Engineer: The target is PsbP from Gemmata, with this sequence: MRTMFTVAALMVFVGTVGADDKKFESKEGKFSVKFPGDEKPKALTPKAGGLDLNITIVEKGKNGFAVIYSDMPADVIKGATPPKLLEGGEKGLVDIFKAKVNKSAETKFKANGKEFPAREIFAEKDSLNLRVTLVLVENRLYQVFVVSEAKDVVTGKEAEDFVKSFELAK

The starting minibinder is: QVKLFIFYLAFGENEETPKNAEKLYEKKGEEITSEEWDELFRIVIELSRGGKKNITLEELEEIVEEVKKRL

A model of the two together, with the target as the first chain:
Amino acid sequence: MRTMFTVAALMVFVGTVGADDKKFESKEGKFSVKFPGDEKPKALTPKAGGLDLNITIVEKGKNGFAVIYSDMPADVIKGATPPKLLEGGEKGLVDIFKAKVNKSAETKFKANGKEFPAREIFAEKDSLNLRVTLVLVENRLYQVFVVSEAKDVVTGKEAEDFVKSFELAK
Amino acid sequence: QVKLFIFYLAFGENEETPKNAEKLYEKKGEEITSEEWDELFRIVIELSRGGKKNITLEELEEIVEEVKKRL
């Protein structure tokens, strides 16, 4: 016997349908995003290139969805234009992964009544496919990352919805 | 494969560690649970932040064995 009793003893107003958009908010990162799936995001802070990488990541099946932010030193910011800084971010990514860039395009990210320089990159290393949206907000470089063995995942709707859910806090 | 992504981010400046992680993944990846991978990541990131420049395959395997004993 396994009789499932649906106990309606407590009406849960919180968590009713329609309100189940799980928005992850990072106070220190000053961003929000909707991670796919039900897994709890994990925070990791490795160092790379002398910078702290502040990583928030969800692994869903064989796919990874992450937001990374790093604060660049003042001399780096003063030494380059925003497009050059984004090109440098792309080069850093390529160097770290030893990746091949398949597509790279300048774009703009709109938030809080402003436009920020951005770059969208598709890259690969062996069987690993990377989709990265770089957004430069003053001295902070955000990287909105999707990683998968399946190229269709990084170009698909779930990846698109994740990337589009990225927002800057006010 | 997502596991290797984290090693590249944490150790990409040192090519040897991501290559050793690739070997670990090929050799034992199916024997390592998600919880064990999480603990492995926590340990290797602490080592990296503490100044460790490279982690050998033998060291990675030793860490996995210690994680398995704990969990």

Analyst: All structures and binding effects here are computed predictions, not experimental findings.

Engineer: Does p.Leu9Met weaken the interaction between the binder and the target?

Analyst: No, the predicted interaction is essentially unaffected. Leu9, in the binder's first helix, rests against a hydrophobic patch formed by target Leu53, Ile55, Ile68 and Phe97. Methionine keeps all but Ile55 as the pose shifts, so another flexible nonpolar side chain seems acceptable. The parent sequence keeps leucine.

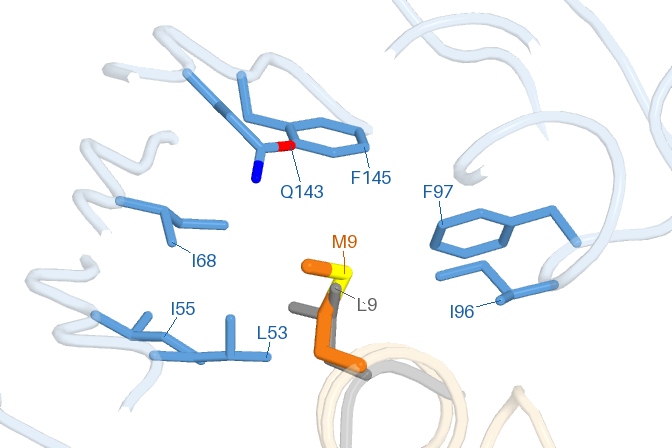
The p.Leu9Met site, with the old side chain gray, the new one orange and target residues blue, including Leu53, Ile55, Ile68 and Phe97. In every panel, a dashed line is a polar contact in that particular model; some don't hold up in repeat predictions, and the text doesn't count them.

Engineer: Predict the outcome of p.Tyr8Ile on complex formation with the target.

Analyst: It is predicted to leave complex formation about the same. Isoleucine at this first-helix position touches target Ile96 and Phe97 just as tyrosine does, which suggests the aromatic ring is dispensable. The edit is not carried forward.

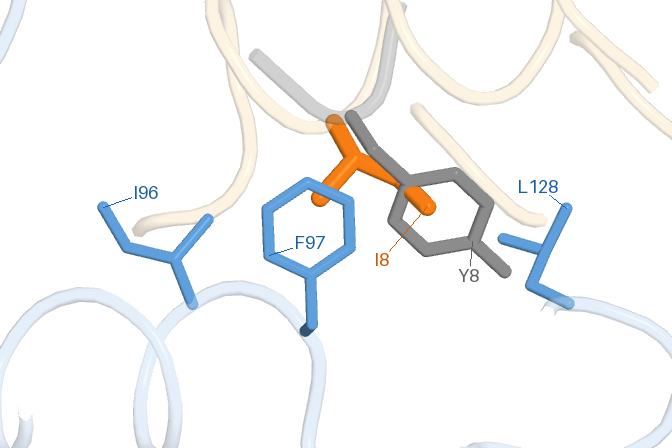
The p.Tyr8Ile site with target Ile96, Phe97 and Leu128.

Engineer: If I introduce p.Tyr8Gln, what happens to binding?

Analyst: Predicted binding stays put. Glutamine still lies against target Ile96 and Phe97 and adds a hydrogen bond to the Ile96 backbone. Binder Leu9 and Glu15 lose their packing against target Leu53 and Lys98 respectively, perhaps offsetting that gain. Tyrosine stays.

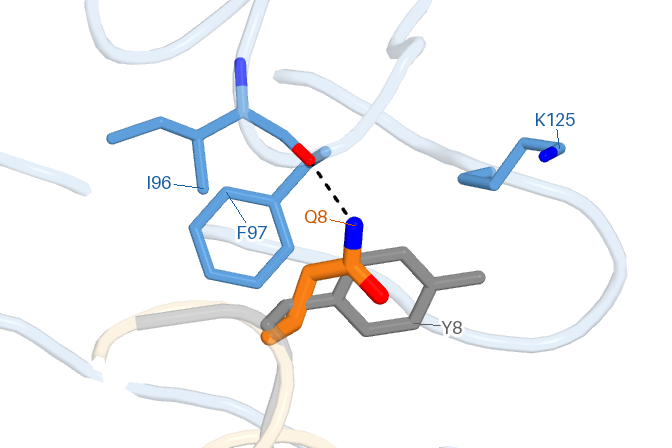
The p.Tyr8Gln site with target Ile96, Phe97 and Lys125.

Engineer: Does p.Gly12Ile weaken the interaction?

Analyst: Yes, it is predicted to weaken it greatly. Binder Gly12, in the loop after the first helix, only grazes target Ile96 and Lys98. The variant cannot be placed reliably on the target, so there are no new contacts to interpret. The loop may need glycine's small size or backbone freedom, and the parent sequence retains it.

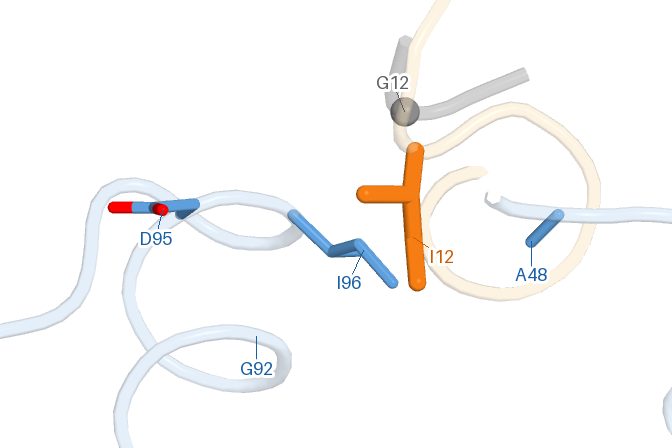
The p.Gly12Ile variant laid onto the parent's pose, with target Ala48, Gly92, Asp95 and Ile96.

Engineer: Predict the outcome of p.Tyr8Asn on complex formation.

Analyst: Complex formation is predicted to be essentially unaffected. The shorter asparagine touches target Phe97 but no longer Ile96, while the backbone of binder Gly12 gains a hydrogen bond to target Lys98. Position 8 appears tolerant, and the parent sequence is unchanged.

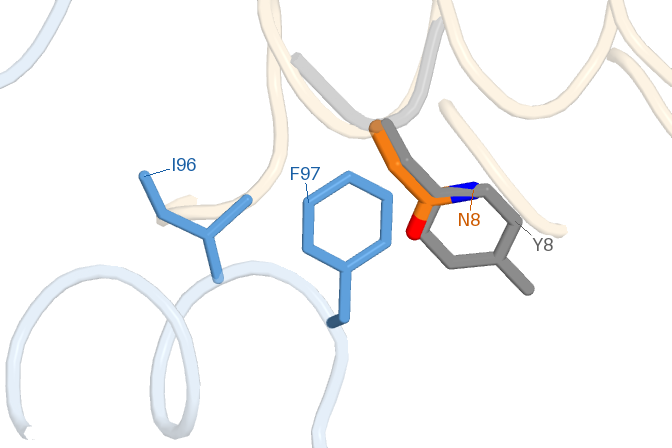
The p.Tyr8Asn site with target Ile96 and Phe97.

Engineer: What happens to binding with p.Ala10Gly?

Analyst: Predicted binding decreases. The methyl group of Ala10, in the binder's first helix, sits against target Pro46, whereas glycine hardly reaches Pro46 or Lys47. The pose shifts, and binder Ile45 also leaves that proline. Lost packing and glycine's poor helix propensity could both contribute, and alanine stays.

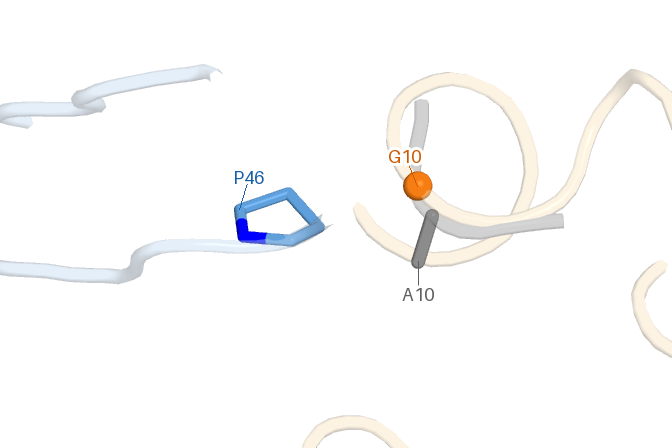
The p.Ala10Gly site with target Pro46.

Engineer: Does p.Ile45Val weaken the interaction?

Analyst: No, the modelled interaction tightens considerably. In the binder's third helix, valine keeps isoleucine's contacts with target Leu44 and Pro46 and adds Thr45. Binder Val2 gains target Lys62 and Val147, and binder Arg49 gains target Pro46, though binder Leu9 loses target Leu53. The smaller side chain may let the binder seat more snugly. This variant becomes the parent sequence.

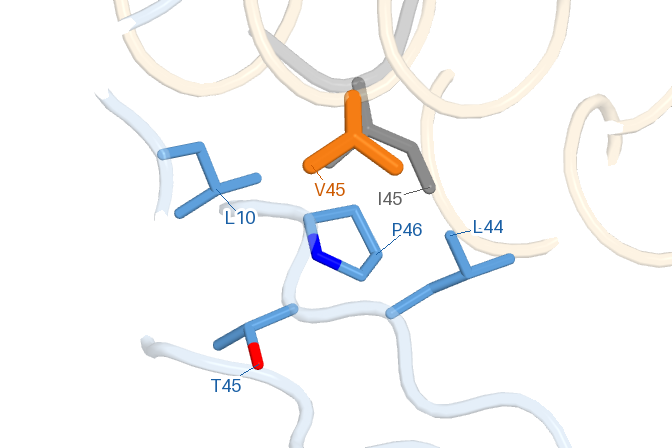
The p.Ile45Val site with target Leu44, Thr45 and Pro46.

Engineer: Predict the outcome of p.Ile6Tyr/p.Arg49Val on complex formation.

Analyst: Complex formation is predicted to be strongly disfavoured. In the first helix, tyrosine keeps isoleucine's contact with target Leu44, reaches Ile57 and hydrogen bonds to Glu59. In the third, removing arginine costs a hydrogen bond to the target's Thr45 backbone, a salt bridge to Asp52 and packing against Pro46 and Lys47. The pose shifts, leaving valine just brushing target Val7 and Ala8. The effects of the two edits cannot be separated here, and neither is kept.

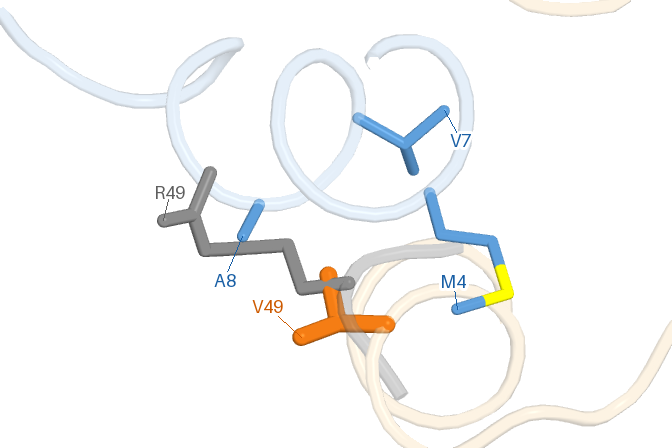
The p.Arg49Val site with target Met4, Val7 and Ala8.

Engineer: If I introduce p.Ser48Glu, what happens to binding?

Analyst: Predicted binding decreases sharply. Ser48, in the binder's third helix, hydrogen bonds to the backbone of target Lys47. Glutamate keeps that bond and also leans on the lysine, so the local contacts do not explain the drop. It may matter that binder Ile6 and Val45 both lose target Leu44. The edit is dropped.

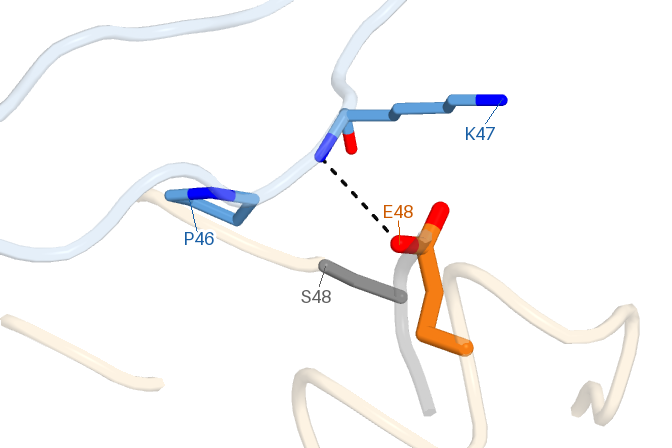
The p.Ser48Glu site with target Pro46 and Lys47.

Engineer: Does p.Ser48Asn weaken the interaction?

Analyst: No, the interaction is predicted to tighten. Asparagine preserves the bond to the target's Lys47 backbone and adds packing against Pro46, which binder Ala10 and Arg49 give up. Binder Phe5, Tyr8 and Leu9 gain target Ala66, Lys125 and Leu53 respectively. A compact, neutral amide may suit this target loop better than serine or the longer, charged glutamate. Asn48 joins Val45 in the parent sequence.

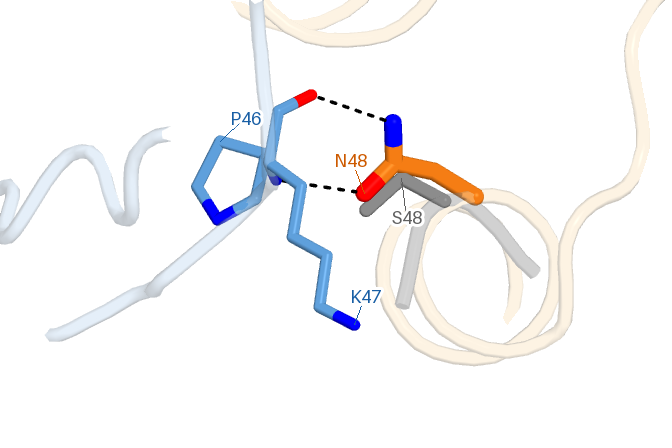
The p.Ser48Asn site with target Pro46 and Lys47.

Engineer: Predict the outcome of p.Ala10Leu on complex formation.

Analyst: Complex formation is predicted to be disfavoured. Leucine presses against target Pro46, which alanine now only skims. However, binder Gln1 loses its backbone hydrogen bond to target Glu149, and binder Val2 trades target Lys62 and Val147 for Ile57. Extra bulk may disturb the far end of the helix. Alanine stays, apparently a better size than either glycine or leucine.

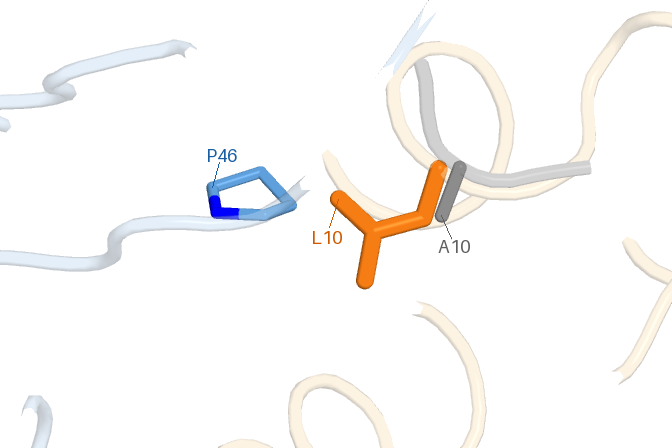
The p.Ala10Leu site with target Pro46.

Engineer: What happens to binding with p.Gln1Met?

Analyst: Binding is expected to decrease. At the binder's N-terminus, the backbone hydrogen bond to target Glu149 gives way to simple packing, and binder Val2 again loses target Lys62 and Val147. A nonpolar side chain may position the terminus less well beside that acid. Glutamine stays.

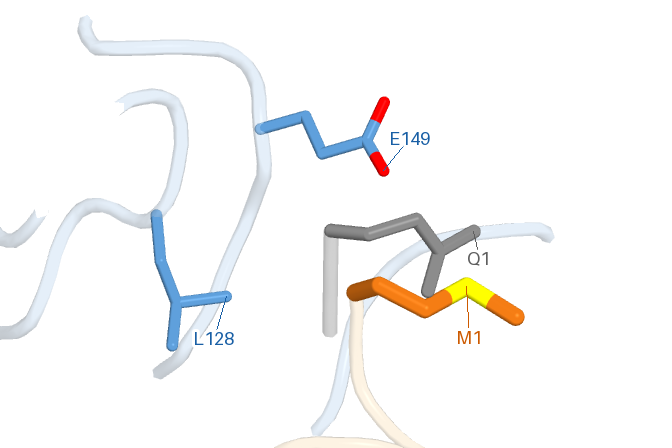
The p.Gln1Met site with target Leu128 and Glu149.

Engineer: Does p.Ile6Met weaken the interaction?

Analyst: Yes, the predicted interaction is much weaker. Isoleucine rests on target Leu44, while methionine moves to target Ile57, which binder Phe5 then no longer touches. Binder Gln1 also loses its bond to target Glu149. The longer chain may intrude on its neighbour's site, and the earlier tyrosine reaches target Ile57 too, though in a paired edit. Isoleucine stays.

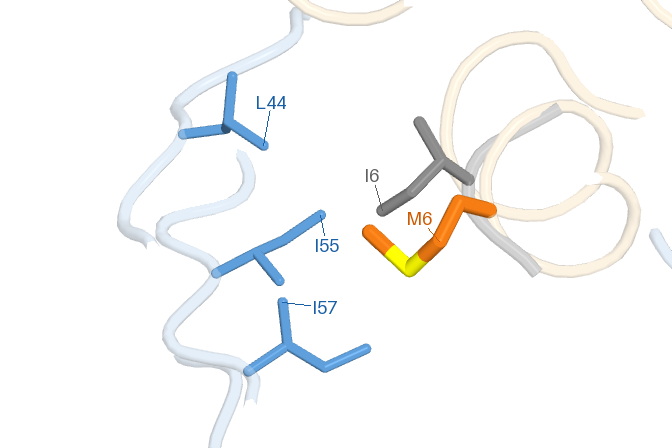
The p.Ile6Met site with target Leu44, Ile55 and Ile57.

Engineer: Predict the outcome of p.Phe5Trp on complex formation.

Analyst: Complex formation is predicted to be strongly disfavoured. Phe5, in the binder's first helix, nestles among target Ile57, Ala66, Phe97, Phe145 and Val147. Tryptophan keeps these and adds target Gly64 and Phe65, so contacts alone do not explain the result. The larger ring may crowd this hydrophobic site. Phenylalanine is retained.

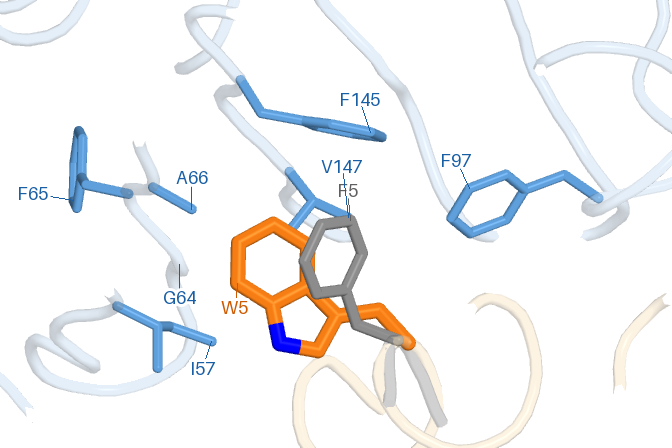
The p.Phe5Trp site with target Ile57, Gly64, Phe65, Ala66, Phe97, Phe145 and Val147.

Engineer: If I introduce p.Asn14Asp/p.Phe41Glu, what happens to binding?

Analyst: Predicted binding increases. Binder loop position 14 has no lasting target contact before or after. In the third helix, phenylalanine's packing against target Leu44 is replaced by a glutamate salt bridge to target Lys42, while binder Arg42 takes up contact with that leucine. Pairing the charges while keeping the leucine covered is a plausible benefit, but neither edit is tested alone. Both enter the parent sequence.

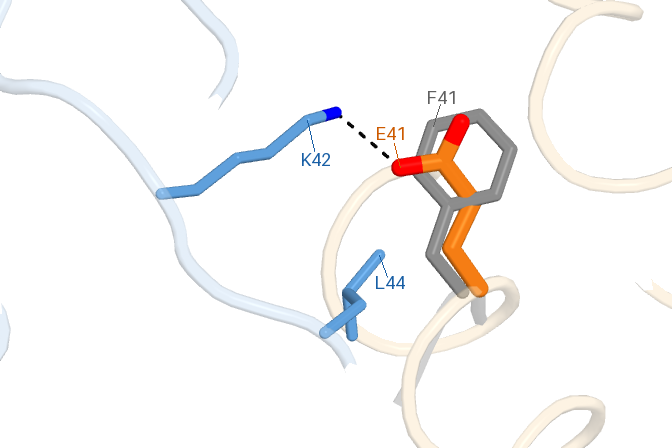
The p.Phe41Glu site with target Lys42 and Leu44.

Engineer: Does p.Arg49Glu weaken the interaction?

Analyst: Yes, it weakens the predicted interaction. Arginine sits near the like charge of target Lys47, but it also packs against that residue, hydrogen bonds to the Thr45 backbone and pairs with Asp52. Glutamate makes only glancing contact with target Thr45 and Lys47. Arginine's interactions seem to outweigh the repulsion, and it stays.

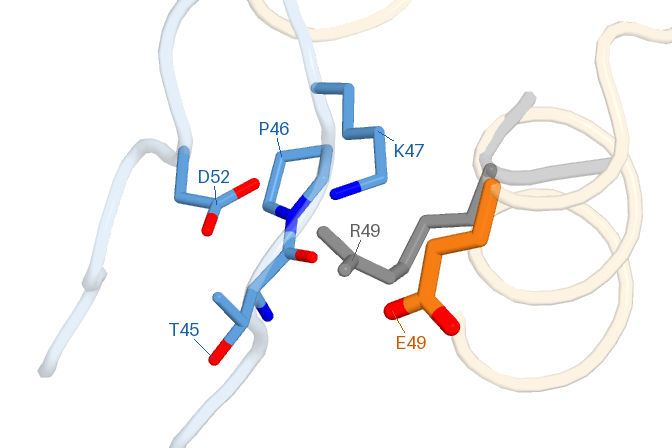
The p.Arg49Glu site with target Thr45, Pro46, Lys47 and Asp52.

Engineer: Predict the outcome of p.Glu13Asp on complex formation.

Analyst: It is predicted to leave complex formation essentially unaffected. Glu13, in the binder's loop, scarcely meets target Gly49, and the shorter aspartate makes no persistent contact. There is probably little to lose here, and the edit is not carried forward.

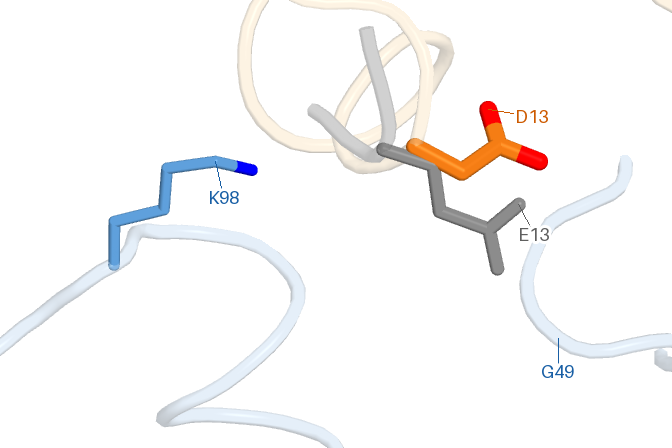
The p.Glu13Asp site with target Gly49 and Lys98.

Engineer: Which design is best overall?

Analyst: The one carrying p.Asn14Asp/p.Phe41Glu/p.Ile45Val/p.Ser48Asn, which has a confidently modelled interface and is predicted to bind far better than the start. Its sequence is: QVKLFIFYLAFGEDEETPKNAEKLYEKKGEEITSEEWDELERIVVELNRGGKKNITLEELEEIVEEVKKRL

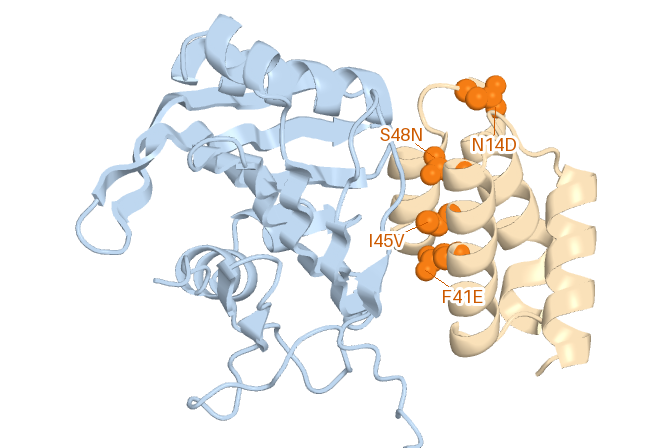
The whole final complex, with the target pale blue, the binder pale orange and side chains that differ from the start as orange spheres.

Engineer: What does this target want from a binder?

Analyst: The predictions favour closely sized hydrophobic residues on the first helix. Binder Phe5 and Leu9 cover the target's patch around Ile55, Ile57, Phe97 and Phe145, while binder Ile6 and Ala10 meet target Leu44 and Pro46. At the helix's start, binder Gln1 bonds through its backbone to target Glu149, and binder Val2 and Lys3 meet target Glu59, the lysine through a salt bridge.

On the third helix, they favour a small branched residue at 45, a short neutral amide at 48 for the target's Lys47 backbone, and arginine at 49 for target Thr45 and Asp52. Acids at binder positions 38 and 41 pair with target Lys42, although Glu41 is only seen together with Asp14.

Binder positions 8 and 13 tolerate the replacements tried, and 9 accepts methionine. The predictions argue against a larger ring at 5, methionine at 1 or 6, glycine or leucine at 10, a bulky replacement for Gly12, and glutamate at 48 or 49.